Researcher: The target is an archaeal UDP-glucose/GDP-mannose dehydrogenase C-terminal domain-containing protein, possibly just one domain of it: MDVNDRQAHRAVELLRRHVELDGARVAVLGLAFKPQTDDVRNSRALDVIRLLDERGADVVAYDPEATENARRALDIDVEYADSAQDAVEDAAGIVIATDWDEFEGIDASGAVVVDGRRVEVRNAEVYEGLCW

The starting design is an 80-residue minibinder: SKHIKRLRPVLLRYYAELKKLDPKAAKELKPLLDEFLKLFDDVMEHAGDPMKERKKRRKKMYKAYRKARKAIREAAKAAA

Predicted complex (target, then binder):
């Protein structure tokens, strides 16, 4: 099990401490391996999405640039939002996987947030940080 | 789960607000609300199905929810 796989499992475990995943709407923000690219190779986000889907979550994903590459790389029917704020609306959980500048100050609206990139969010019910 | 059950009262509240602001727009958008309500009921009635089938129903429901919510909120904003 490589480093990305362990980190994806950790993120999902932190989320499920607070959210029943089966039937939960979970937003995944950032699909690119890093900001300012559309490259999804070695992206932790894709592994997180696969784990959430396996556990019955309804995943909505958003990335400013990498959506088409993620869609091609994932063999899973995932909803893709038009904006970060649209993705997080009505979400029970939010996973932040890539630190795009536009995610700073997102309104979590009472969701549980698992953040691998130290993005400042507003109004999280719970905020769990990871070091990715 | 609890998250899904909240969708119905939230969308109905948005619709009621639109109806006060712009009754004509509310009437035009009622079919979107009704489509969501039908699919929401389907999800609730089949909560005992296998996970794959439950996810398929929820996916249709969420699509209808987001379409209705977007249209209703945009119409309310334009009317305000």
């Amino acid at each position: 099990m490589d480093v990305n796989d362990r980190q994806a499992h950790r993120a999902v475990e932190l989320l499920r401490r607070h959210v029943e995943l089966d039937g939960a709407r979970v937003a995944v923000l950032g699909l690119a391996f890093k900001p300012q690219t559309d490259d999804v190779r070695n992206s932790r986000a894709l592994d997180v999405i696969r784990l959430l889907d396996e556990r019955g979550a309804d995943v909505v994903a958003y990335d400013p640039e990498a959506t088409e590459n993620a869609r091609r790389a994932l063999d899973i029917d995932v909803e893709y939002a038009d904006s970060a704020q649209d993705a997080v609306e009505d979400a029970a959980g939010i996973v932040i996987a890539t630190d795009w500048d536009e995610f700073e100050g997102i309104d979590a609206s009472g969701a549980v947030v698992v953040d691998g990139r130290r993005v400042e969010v507003r109004n999280a019910e719970v905020y769990e940080g990871l070091c990715w | 789960s609890k998250h899904i059950k909240r969708l119905r009262p939230v969308l109905l509240r948005y619709y009621a607000e639109l109806k006060k602001l712009d009754p004509k727009a509310a009437k035009e958008l009622k079919p979107l609300l009704d489509e969501f309500l039908k699919l929401f009921d389907d999800v609730m009635e089949h909560a005992g199905d296998p996970m794959k089938e439950r996810k398929k129903r929820r996916k249709k429901m969420y699509k209808a929810y987001r379409k209705a919510r977007k249209a209703i909120r945009e119409a309310a904003k334009a009317a305000a």

How does it sit on the target?

Modeller: Every structure and binding outcome here comes from prediction, not measurement. The binder lays helix 3 across a largely acidic patch. At one end, its Met51 rests on target Arg55 and Gly56, while its Arg54, Lys55 and Arg58 form salt bridges with target Asp22, Asp53 and Asp58, respectively. Further along, its Tyr62 lies against target Arg25 and Asp58, and its Arg66, Arg69 and Arg73 reach acids including Glu79, Glu89 and Asp90. Binder helix 1 adds loop contacts through His3 and Ile4.

Researcher: What does M51D/R69Y do to the binder's affinity?

Modeller: It lowers predicted affinity sharply, so the start remains our reference, the best design so far. Aspartate brings negative charge where Met51 packed, and tyrosine cannot replace Arg69's salt bridges to target Glu89 and Asp90. No reliable pose emerges, and either change could be responsible.

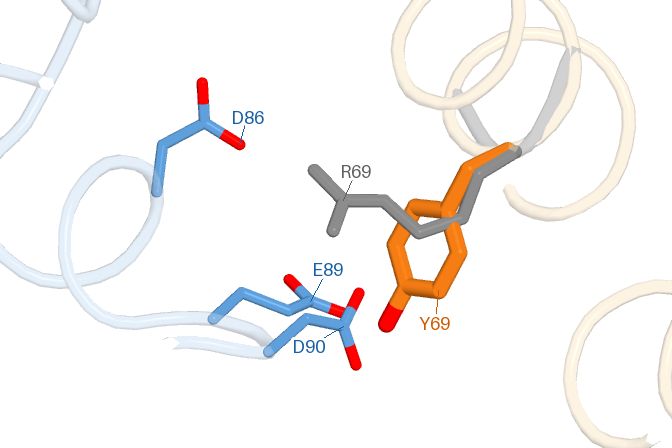
R69Y is overlaid on the earlier pose near target Glu89 and Asp90, with the old side chain gray, the new one orange and target residues blue. Only one of the repeated predictions is pictured each time, with dashes for its possible hydrogen bonds; the text follows the consensus of the predictions, so the two can differ.

Researcher: Following K55E/R69N, how does the binder compare with the reference?

Modeller: It is predicted to bind far worse. Binder Lys55 held target Asp53 by both side chain and backbone, and glutamate would probably repel that acid. Arg69's charge goes too, and the binder's placement becomes uncertain.

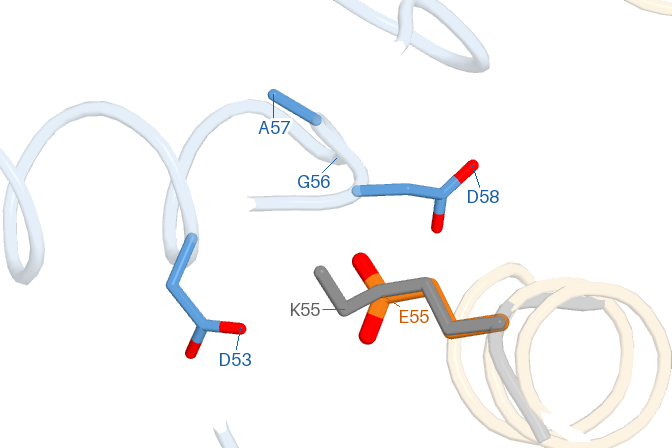
K55E is overlaid on the earlier pose near target Asp53 and Gly56.

Researcher: I would like to know how H3F/Y65F compares in affinity.

Modeller: It closely matches the reference in the predictions and is not kept. Both phenylalanines give up hydrogen bonds to target Asp90 but still lie against it. Binder Phe3 also reaches target Arg25, and binder Ser1 meets target Gly23, perhaps compensating.

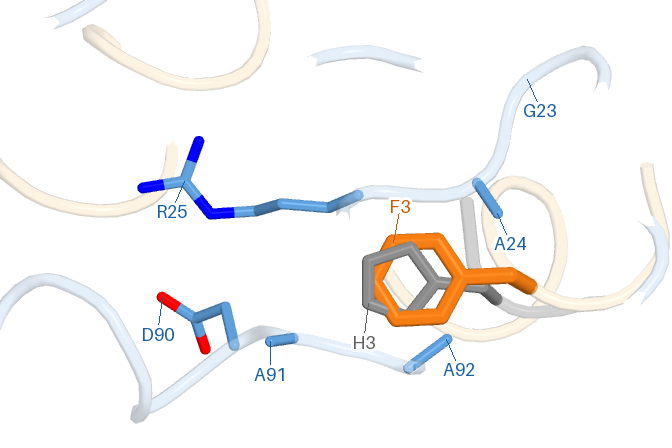
H3F is shown with target Arg25, Asp90, Ala91 and Ala92.

Researcher: What does R58K/K59I do to affinity?

Modeller: Predicted affinity drops steeply. Binder Arg58 bonded to target Asp58 and the Gly56 backbone, while binder Lys59 leaned on target Asp77. Lysine offers fewer hydrogen-bonding options than arginine, and isoleucine removes a charge, but without a dependable pose the cause stays open.

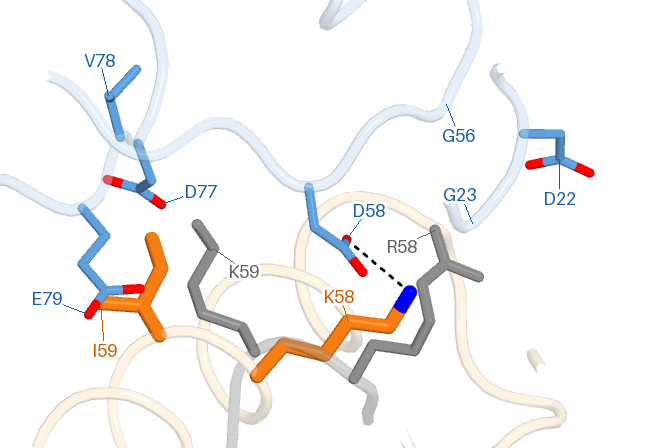
R58K/K59I is shown with target Gly56, Asp58 and Asp77.

Researcher: Following K55F/K59N, how does binding compare?

Modeller: It is expected to be much weaker, with no clear placement. Two positive charges disappear near target Asp53 and Asp77, and phenylalanine cannot reproduce binder Lys55's salt bridge, a plausible part of the loss.

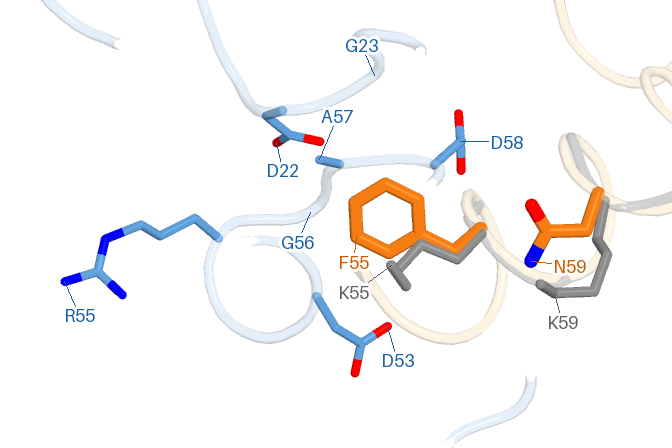
K55F/K59N is overlaid on the earlier pose near target Asp53, Gly56 and Asp58.

Researcher: How does the I4V/Y62Q design compare in affinity?

Modeller: It is predicted to be about level, so the reference stays. The smaller Val4 and Gln62 only graze target Gly23 and Asp58, respectively. New packing by binder Ser1 and Arg66 may offset that.

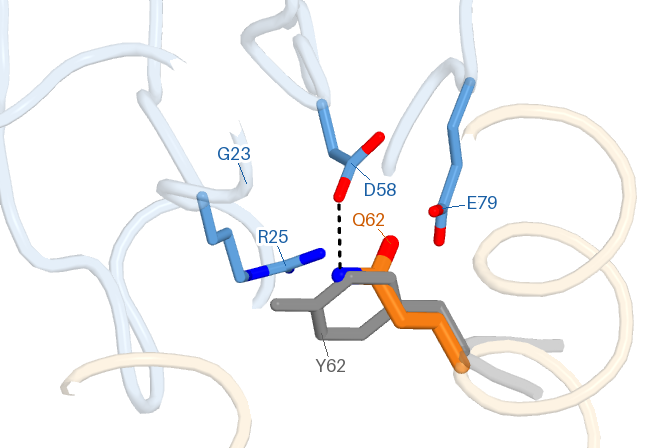
Y62Q is shown with target Arg25 and Asp58.

Researcher: What does Y14W/R58T do to affinity?

Modeller: It lowers computed affinity. Binder Tyr14 had no stable target contact, and threonine is probably too short for Arg58's contacts around target Gly56 and Asp58. The pose is unresolved, and an indirect effect of the bulky tryptophan is also possible.

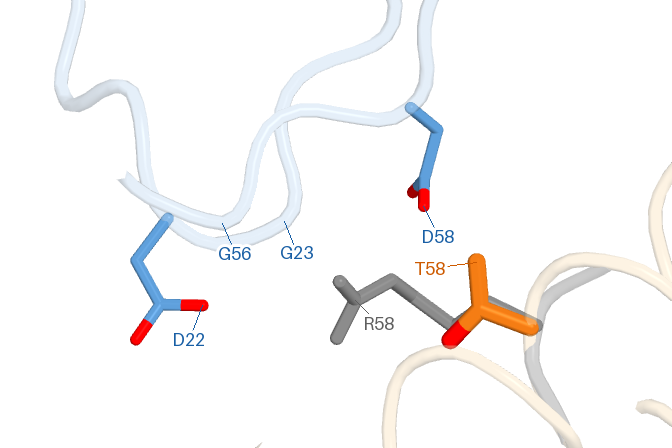
R58T is overlaid on the earlier pose near target Gly23, Gly56 and Asp58.

Researcher: Following K59R/R66W, how does the binder fare?

Modeller: It is predicted to bind worse than the reference. Position 59 stays positive, but tryptophan cannot make binder Arg66's salt bridge to target Glu79. That may matter, although the new contacts cannot be assigned reliably.

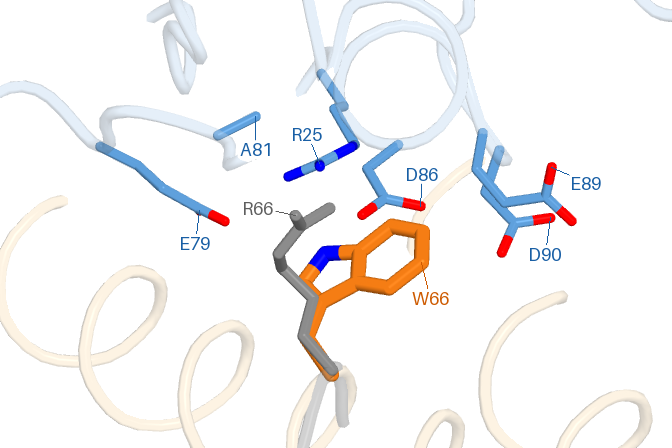
R66W is shown with target Arg25, Glu79 and Asp86.

Researcher: I would like to know how K2R/Y65F compares.

Modeller: It outperforms the reference in predicted affinity and replaces it. Binder position 2 has no lasting contact before or after, and Phe65 loses the hydrogen bond to target Asp90, now just brushing it. These contacts do not explain the gain, and Y65F brought none alongside H3F.

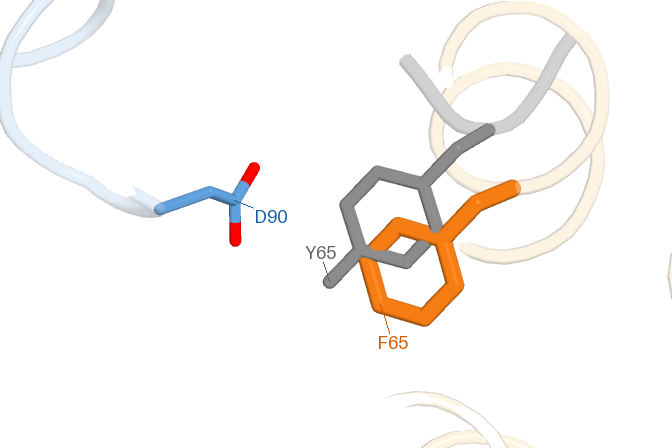
Y65F is shown with target Asp90.

Researcher: What does H3R/R58T do to affinity?

Modeller: It greatly reduces predicted affinity and leaves the pose uncertain. Binder His3 fitted against the target loop from Asp90 to Ala92, where a long arginine may fit poorly. R58T has now appeared in two weaker designs, though never alone.

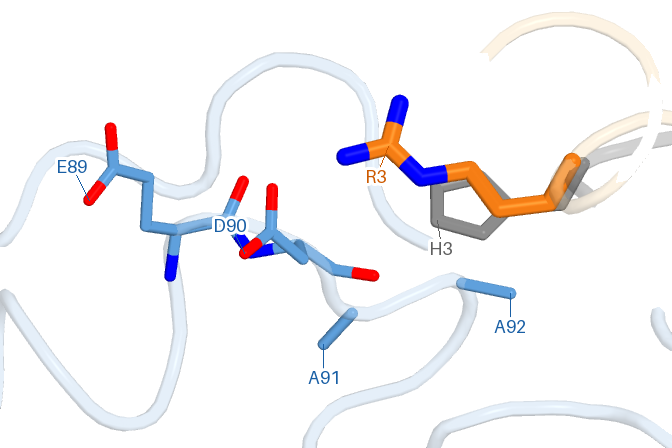
H3R is overlaid on the earlier pose near target Asp90, Ala91 and Ala92.

Researcher: Following F65R/R66H, how does binding compare?

Modeller: Modelled binding is worse. Binder Arg65 gains a salt bridge to target Asp90, but His66 loses the one to target Glu79. The binder's His3 also loses its backbone hydrogen bond, and its Met51 some packing. One new charge pair apparently cannot cover those losses.

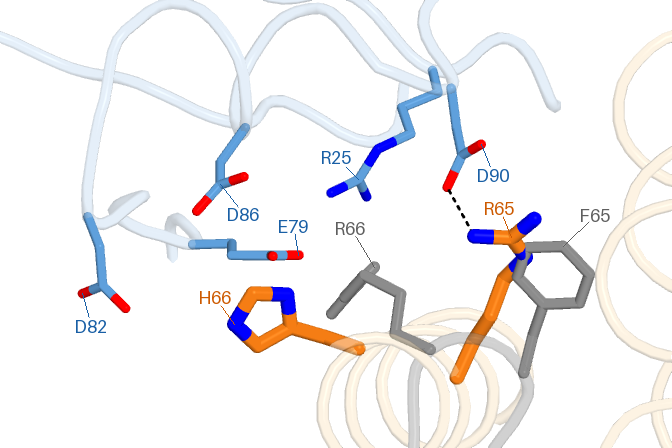
F65R/R66H is shown with target Glu79, Asp82 and Asp90.

Researcher: Where does H3F/Y62R stand against the reference?

Modeller: Predicted affinity is much the same, and the reference stays. Binder Arg62 adds a salt bridge to target Asp58 and a hydrogen bond to the Gly23 backbone, while Phe3 retains only target Ala92. Gains and losses may cancel.

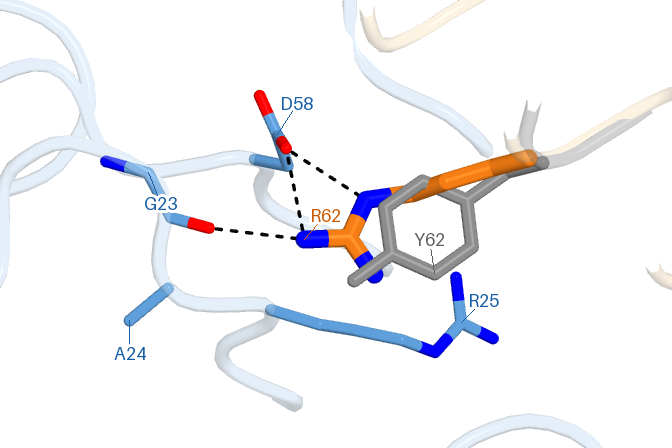
Y62R is shown with target Gly23, Arg25 and Asp58.

Researcher: What does F36S/L39H do to affinity?

Modeller: It raises predicted affinity, and both substitutions are carried forward. These helix 2 positions become more polar, with no persistent target contact before or after. Meanwhile binder Arg66 trades target Glu79 for Asp90 and the Glu89 backbone. Altered packing between the binder's helices might explain that shift.

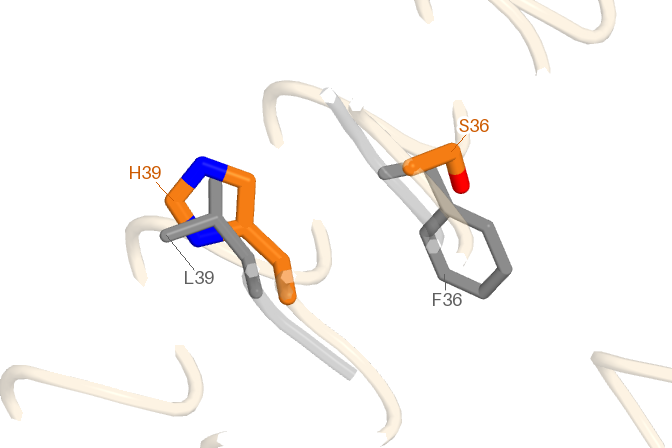
F36S/L39H is shown, with no target residue near enough to draw.

Researcher: Following R58N/R73D, how does the binder compare?

Modeller: It is predicted to bind better and becomes the reference. Salt bridges to target Asp58 and Glu89 disappear, as does binder Lys59's to Asp77. However, the binder's Tyr62 gains a hydrogen bond to the target Gly23 backbone, and its His3 and Ile4 settle against target Ala24 and Gly23. The pair may let the binder sit better on that loop, and Arg58 is evidently replaceable here.

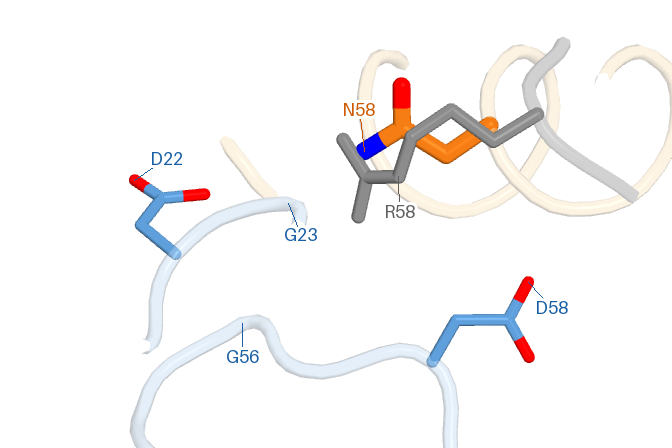
R58N is shown with target Gly23 and Asp58.

Researcher: I would like to know how R54N/N58H compares.

Modeller: It falls far short in predicted affinity. Binder Asn54 loses the salt bridge to target Asp22, while His58 rests on target Gly23. Binder Lys55, Arg66 and Arg69 also lose contacts, and binder Asp73 approaches the like-charged target Glu89, suggesting a disturbance along the helix.

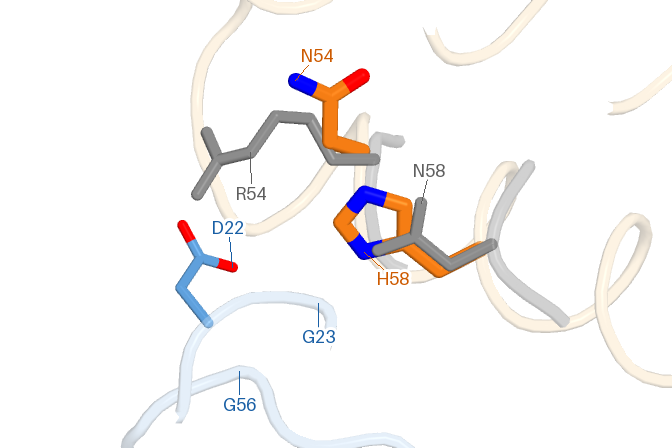
R54N/N58H is shown with target Asp22, Gly23 and Gly56.

Researcher: What does R2H/M51S do to affinity?

Modeller: Computed affinity falls sharply, with no trustworthy pose. Binder Arg2 only skimmed target Glu20, whereas Met51 lay against target Arg55 and Gly56. Replacing that long nonpolar side chain with a small polar one seems the likelier cause.

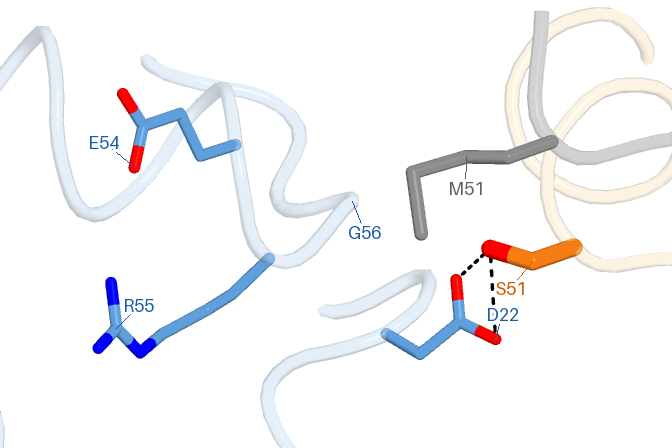
M51S is shown with target Arg55 and Gly56.

Researcher: Following F65V/R66H, how does binding compare?

Modeller: It is predicted to be weaker. Binder Val65 no longer reaches target Asp90. His66 touches target Asp86 but lacks arginine's salt bridges to Asp86 and Asp90 and its backbone hydrogen bonds. A shorter, mostly neutral ring seems poorly suited to this acidic cluster.

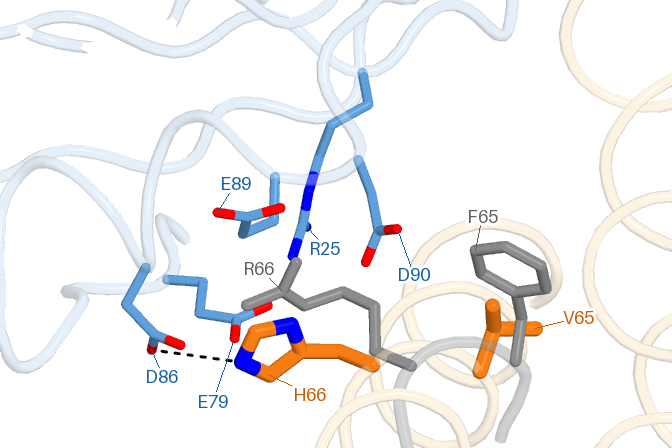
F65V/R66H is shown with target Asp86, Glu89 and Asp90.

Researcher: How does the K55N/Y62W design compare in affinity?

Modeller: It falls far below the reference in the predictions. Binder Trp62 keeps most of tyrosine's contacts, apart from a hydrogen bond to the target Arg25 backbone. Asn55 loses its hold on target Asp53, probably the larger cost, even though binder Lys59 now pairs with that acid.

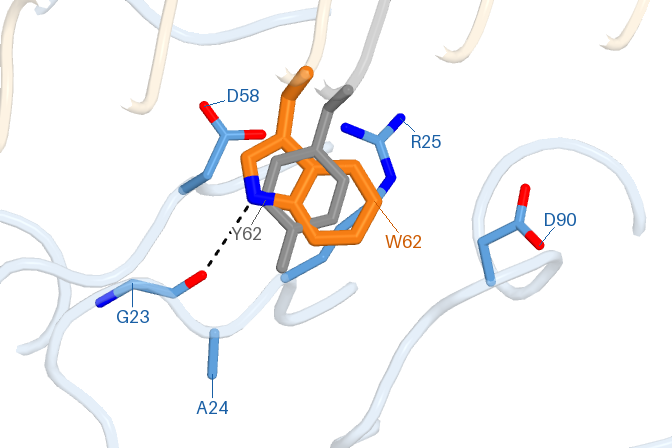
Y62W is shown with target Gly23, Arg25 and Asp58.

Researcher: What does M51E/Y62R do to affinity?

Modeller: It lowers predicted affinity greatly, and no convincing pose remains. Glutamate puts a charge where binder Met51 packed. Y62R was tolerated alongside H3F, which casts suspicion on M51E, but Tyr62 has since gained backbone hydrogen bonds to target Gly23 and Arg25, so both may contribute.

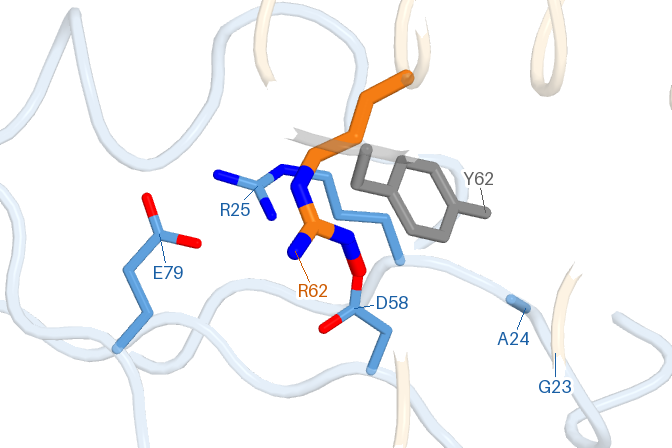
Y62R is shown with target Gly23, Arg25 and Asp58.

Researcher: Which design is best overall?

Modeller: The one carrying K2R/F36S/L39H/R58N/Y65F/R73D, which has a confidently modelled interface and is predicted to bind far better than the start: SRHIKRLRPVLLRYYAELKKLDPKAAKELKPLLDESLKHFDDVMEHAGDPMKERKKRNKKMYKAFRKARKAIDEAAKAAA

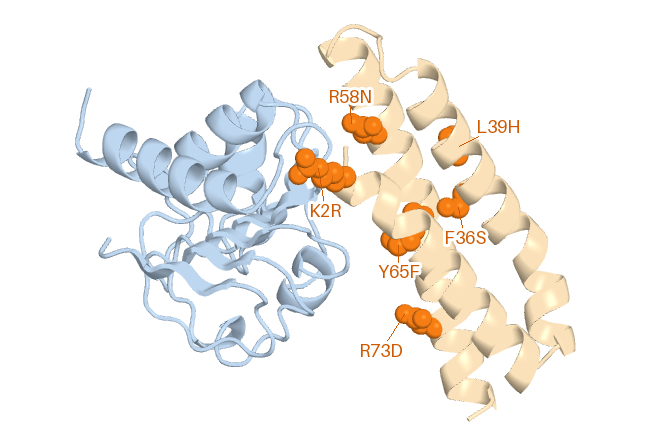
The final complex is shown with the target pale blue, the binder pale orange and side chains that differ from the start as orange spheres.

Researcher: What does this target want from a binder?

Modeller: The predictions favor a helix with long, positive side chains placed against particular acids: binder Arg54 at target Asp22, binder Lys55 at target Asp53, and binder Arg66, Arg69 and Lys70 at the target's Asp86, Glu89 and Asp90 cluster. They also favor nonpolar packing by binder Met51. The binder's His3 and Tyr62 combine ring packing with hydrogen bonds to the target backbone, although both tolerated some replacements, and its Phe65 needs no hydroxyl.

The predictions argue against acidic or small polar residues at binder position 51, removing the positive charge at 55, and histidine or tryptophan at 66. Yet more salt bridges are not always better: Asn58 with Asp73 is preferred to two arginines, and changes away from the interface can help. Because the substitutions come in pairs, each single-position preference remains an inference.